The binder covered a surface formed mostly by loops, with short stretches of strand and helix, on a HIRAN domain-containing protein from Enterobacterales. It was a 76-residue minibinder that met this surface with two helices and their connecting loop. Nothing was measured: all structures were modelled, and each effect on binding was a computational judgement of the interface.

Target sequence: MEYFIDVAGIAHKKQDGTPRSEIVADRLSDDLSGIEVSFRRHGGNKHDRNAVGIYISKSGRSGFDDEMIGFVDRDLAKEISPMLKNGGNILQQKITRVWFPEYSSVARPCVNIRIQTDWTKSDVNRTLKDIAEQRKQDRINRNNEKVIEQKTLYTPLSSTIISFLTKLFKRE

Starting binder, the first baseline: VFVDNPAALSIAELEAYIAYLTPRHDELDSALYGDDRDDEDPDYDRHYREYRRVKSNLMRAYYEYYEQYRAQRRQQ

Each candidate was made from the best design so far, termed the baseline, and compared with it.

## Candidate 1

Arg52→Ala and Tyr69→Ala shortened two side chains on the binder's second helix. Arg52 had grazed target Asp73, and Tyr69 had packed against target Tyr103. The predicted interaction kept the strength of the baseline, which was retained. Neither alanine made a steady contact, suggesting that the original contacts contributed little in this setting.

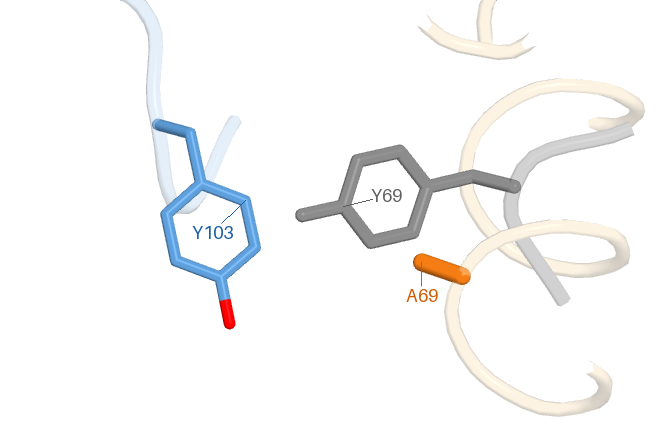
Tyr69→Ala near target Tyr103, with the old side chain gray, the new one orange and target residues blue, as in all close-ups. These views use one predicted model apiece and draw its polar contacts as dashes; only those that persist from model to model count as bonds in the text.

## Candidate 2

Arg37→Asn altered a binder loop residue that had lightly touched target Asn45 and Phe71. Predicted binding was far superior, and this candidate became the baseline. Asn37 only brushed target Lys46, but its neighbours shifted. Binder Tyr33 gained packing and a hydrogen bond with target Asp73, while target Arg20 traded its salt bridge with binder Asp35 for a hydrogen bond to the Gly34 backbone. The benefit probably came indirectly, from a better seated loop.

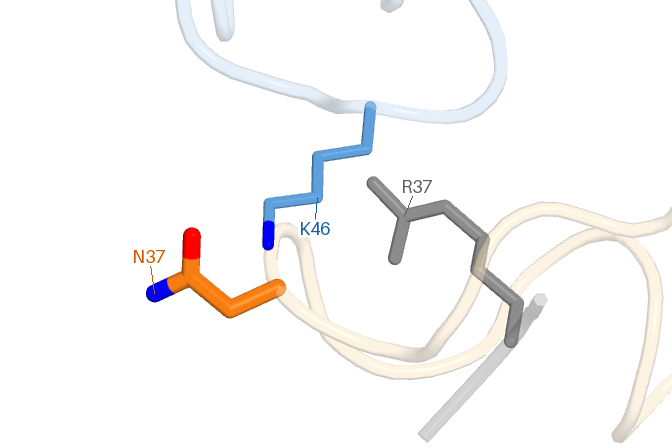
Arg37→Asn near target Lys46, with the old binder laid onto the new pose.

## Candidate 3

Arg70→Ile replaced a second-helix residue that had no steady target contact. The substitution left predicted binding as it was and was not kept. Isoleucine also stayed clear of the target, which probably explained the indifference to charge here.

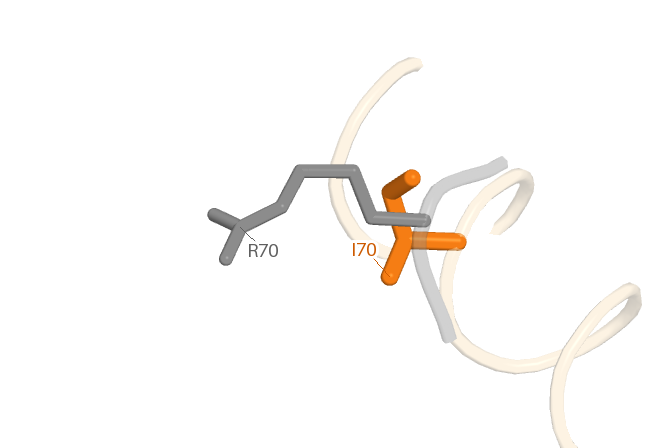
Arg70→Ile, with no target residue close enough to be drawn.

## Candidate 4

Tyr69→Arg changed the second-helix residue lying against target Tyr103. Incorporating it did not alter predicted affinity, and the baseline stood. Arg69 made no steady contact, so, as with alanine, losing the tyrosine's packing appeared to cost little.

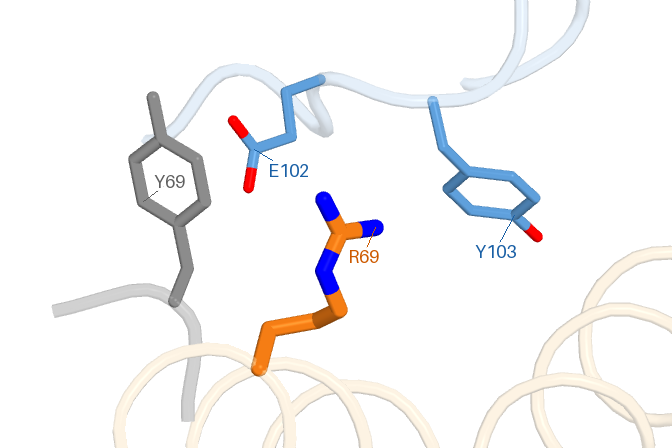
Tyr69→Arg near target Glu102 and Tyr103.

## Candidate 5

Tyr62→Leu and Tyr66→Asn removed two rings from the second helix. In the baseline, Tyr62 packed against target Trp99, Ala107 and Cys110, and Tyr66 against target Arg97. The complex was predicted to form as readily as before, and neither substitution was kept. Leu62 retained Trp99 and Ala107, while Asn66 lay against Trp99 and Tyr103. Smaller side chains seemed sufficient to cover this patch.

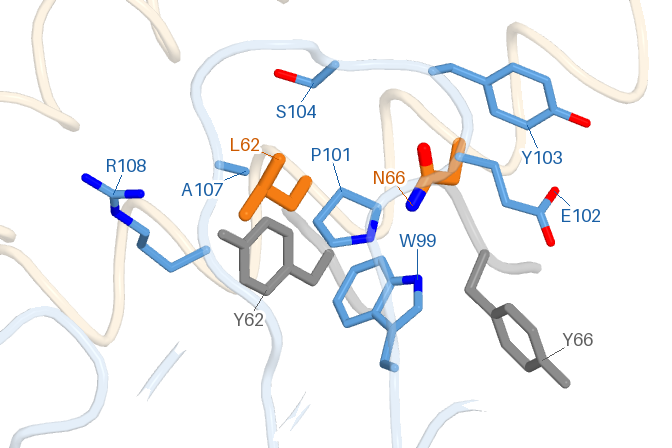
Tyr62→Leu and Tyr66→Asn beside target Trp99, Tyr103 and Ala107.

## Candidate 6

Ala31→Gln, on the first helix, was paired with Tyr62→Phe. Ala31 had skimmed target His47, and Tyr62 had rested on target Trp99, Ala107 and Cys110. The modelled interaction matched the baseline in strength, so the pair was set aside. Gln31 remained peripheral, and Phe62 kept Trp99 and Ala107 but not Cys110. The tyrosine hydroxyl was apparently dispensable.

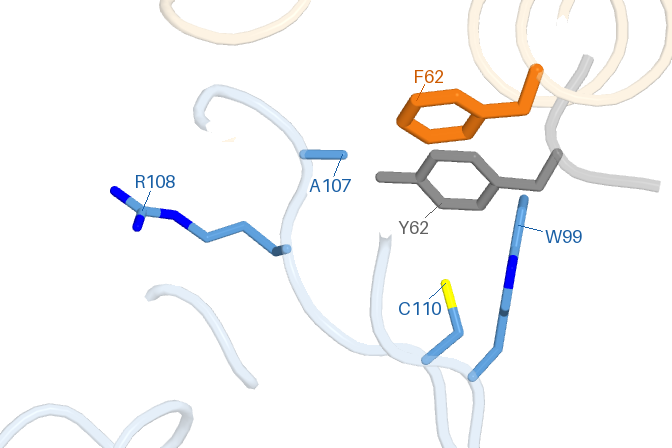
Tyr62→Phe beside target Trp99, Ala107, Arg108 and Cys110.

## Candidate 7

Tyr62→Leu was combined with Tyr66→Glu, again replacing the ring on target Trp99, Ala107 and Cys110 and the ring on target Arg97. Against the baseline, computed binding was superior, and both substitutions were carried forward.

Leu62 packed on Trp99 and Ala107. Glu66 lay against target Trp99, Pro101, Glu102 and Tyr103 and hydrogen-bonded to the backbone of Glu102, Tyr103 and Ser104, despite the like charge of Glu102. Candidate 5 had differed only in carrying Asn66, which pointed to glutamate as the source of the gain. Its longer side chain may have reached this target loop more effectively.

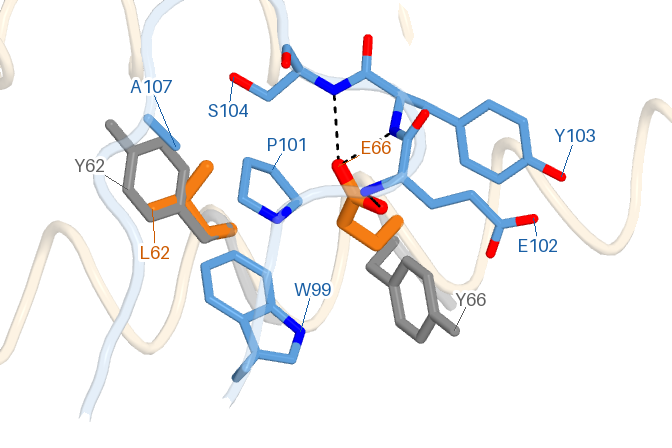
Tyr62→Leu and Tyr66→Glu beside target Trp99, Ala107 and the Pro101–Ser104 loop, with the old binder laid onto the new pose.

## Candidate 8

Asp29→Val on the first helix accompanied Glu40→Asp in the loop. Asp29 had hydrogen-bonded to the backbone of target Gly9, Ile10 and Ala11, whereas Glu40 had only grazed target Lys46. The pair weakened predicted binding and was dropped. Val29 packed on target Gly9 and His12 without those bonds, binder Ser30 lost its hold on His12, and Asp40 remained marginal. Valine's inability to accept side-chain hydrogen bonds was the likelier cause, although this candidate did not separate the substitutions.

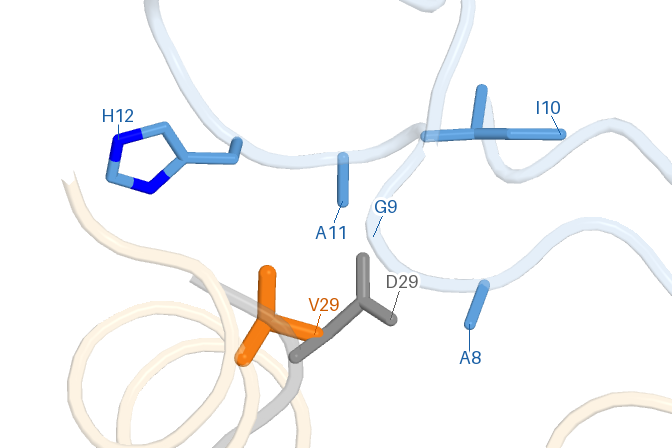
Asp29→Val against target Ala8 through His12.

## Candidate 9

Asn37→Arg restored the original loop residue in place of an asparagine that had brushed target Lys46. Incorporating it reduced predicted affinity, so Asn37 stayed. Arg37 packed on target Phe71 and formed a salt bridge with target Asp48, but binder Tyr33 lost its packing on Asp73, Gly34 its bond to Arg20, and Asp35 its bond to His12. As candidate 2 had suggested, the loop's overall fit seemed to matter more than the contacts of residue 37 itself.

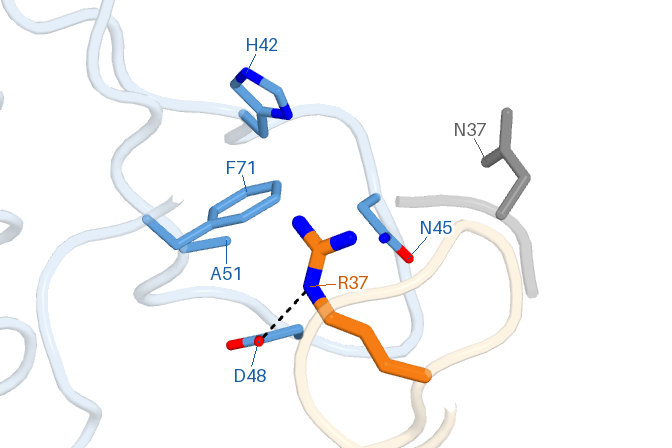
Asn37→Arg near target Asp48 and Phe71, with the old binder laid onto the new pose.

## Candidate 10

Glu66→Gln neutralised the second-helix residue bonded to the backbone of target Glu102, Tyr103 and Ser104. The complex was expected to form just as readily, and Glu66 was retained. Gln66 gave up those bonds but hydrogen-bonded to target Trp99 and packed on Trp99 and Tyr103. The new bond and relief of the repulsion with Glu102 may have compensated, suggesting that a polar side chain of this length mattered more than its charge.

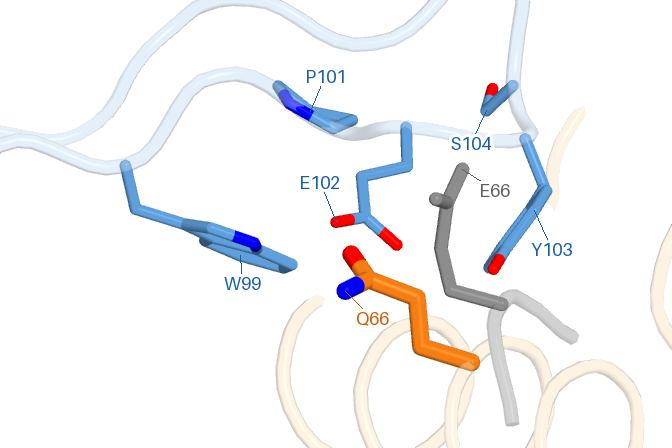
Glu66→Gln beside target Trp99 and the Pro101–Ser104 loop.

## Candidate 11

Asp41→Thr changed a binder loop residue at the edge of target His47. The predicted interaction held its strength, and the baseline was unchanged. Thr41 made no steady contact, and binder Asp38 slipped off His47 while Asp35 gained packing on His12. Position 41 appeared to carry little of the interface.

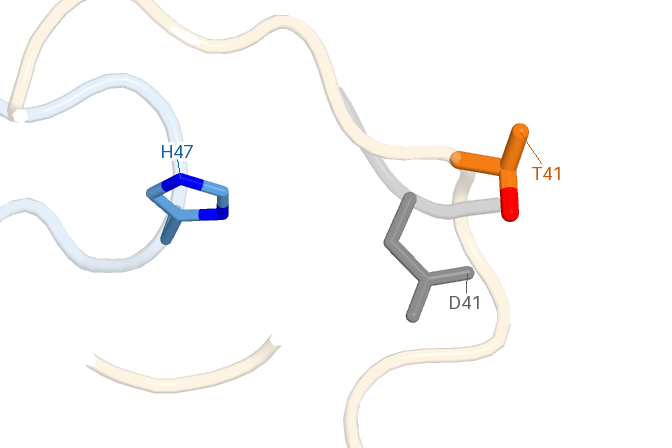
Asp41→Thr near target His47.

## Candidate 12

Tyr48→Arg replaced a second-helix ring that had packed along target Asp73, Arg74 and Asp75 and hydrogen-bonded to both aspartates. Computed binding was far inferior to the baseline's, and the substitution was discarded. Arg48 formed a salt bridge with Asp75 but lost the packing and approached the like charge of target Lys78. Several binder loop contacts also disappeared. This patch of mixed charge probably suited a neutral ring with a hydroxyl better than a flexible cation.

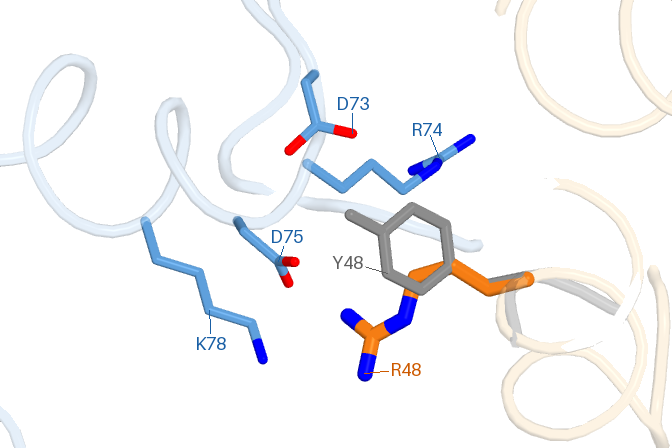
Tyr48→Arg beside target Asp73, Arg74, Asp75 and Lys78.

## Candidate 13

Ile18→Arg altered a first-helix residue in slight contact with target Ser104 and Val106. The substitution weakened predicted binding and was not adopted. Arg18 gained a hydrogen bond to Ser104, so the contacts did not explain the decline.

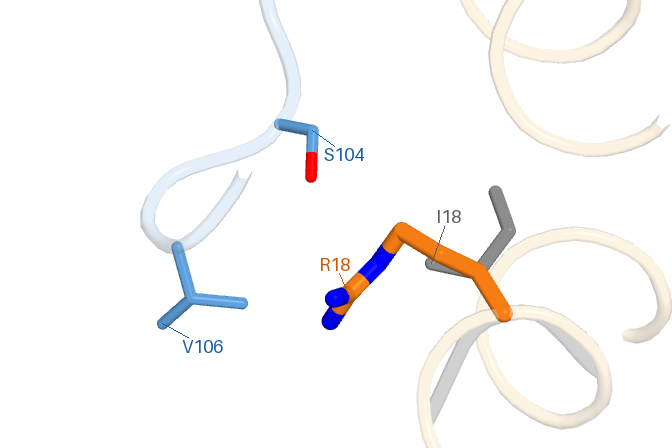
Ile18→Arg near target Ser104 and Val106.

## Candidate 14

Tyr69→Arg was tested again, now alongside Leu62 and Glu66, with the tyrosine still resting on target Tyr103. Incorporating it boosted predicted affinity, and this candidate became the baseline. Unlike in candidate 4, Arg69 packed against Tyr103. Arginine's flat, charged end pairs well with aromatic rings, and Glu66, a helical turn away, may have helped position it or the target loop.

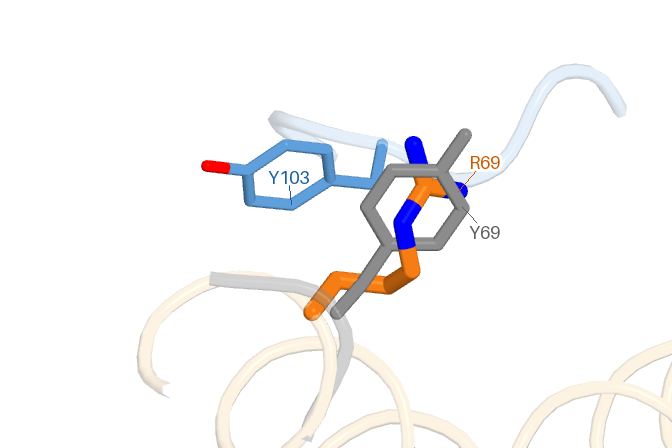
Tyr69→Arg against target Tyr103.

## Candidate 15

Asp29→Thr changed only the first-helix aspartate bonded to the backbone of target Gly9, Ile10 and Ala11. The complex was predicted to form far less readily, and Asp29 was kept. Thr29 packed on target Gly9, Ala11 and His12 but made none of those bonds, and binder Asp26, Ser30 and Tyr33 also lost contacts. Together with the valine result, this suggested that the target loop needed a carboxylate to accept hydrogen bonds from its backbone amides, a role one hydroxyl could not fill.

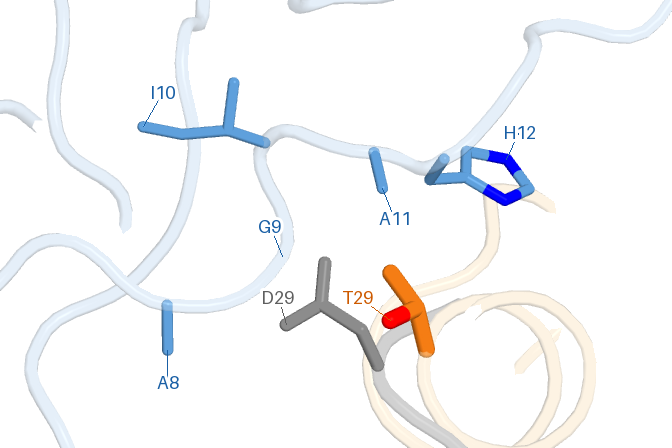
Asp29→Thr against target Ala8 through His12.

## What the predictions favored

The best design was candidate 14, which carried Arg37→Asn, Tyr62→Leu, Tyr66→Glu and Tyr69→Arg. Its interface was modelled with confidence, and its predicted binding far exceeded that of the starting binder.

Final sequence: VFVDNPAALSIAELEAYIAYLTPRHDELDSALYGDDNDDEDPDYDRHYREYRRVKSNLMRALYEYEEQRRAQRRQQ

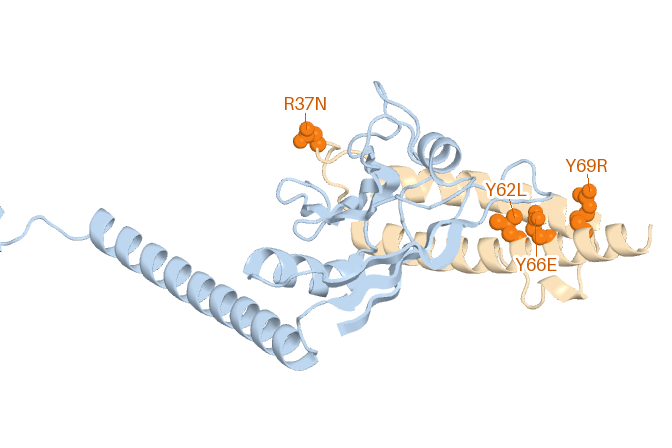
The final complex, with the target pale blue, the binder pale orange and side chains that differ from the start as orange spheres.

The predictions favored two anchors above all: an aspartate at binder position 29, facing the backbone of target Gly9–Ala11, and a tyrosine at 48, lying along target Asp73–Asp75. Between them, asparagine at 37 was preferred, apparently because it let binder Tyr33 and Gly34 settle against target Asp73 and Arg20. Salt bridges from binder Asp26, Asp45 and Lys55 to target Arg108, Arg74 and Asp6, respectively, appeared in both the first and final models but were never tested.

Around target Trp99 and Tyr103, the models favored a hydrophobic side chain at binder position 62, glutamate or glutamine at 66 and, with Leu62 and Glu66 present, arginine at 69. Positions 31, 41, 52 and 70 tolerated the substitutions tried. The predictions argued against valine or threonine at 29, and against arginine at 18, 37 or 48, where a new hydrogen bond or salt bridge still came with weaker computed binding.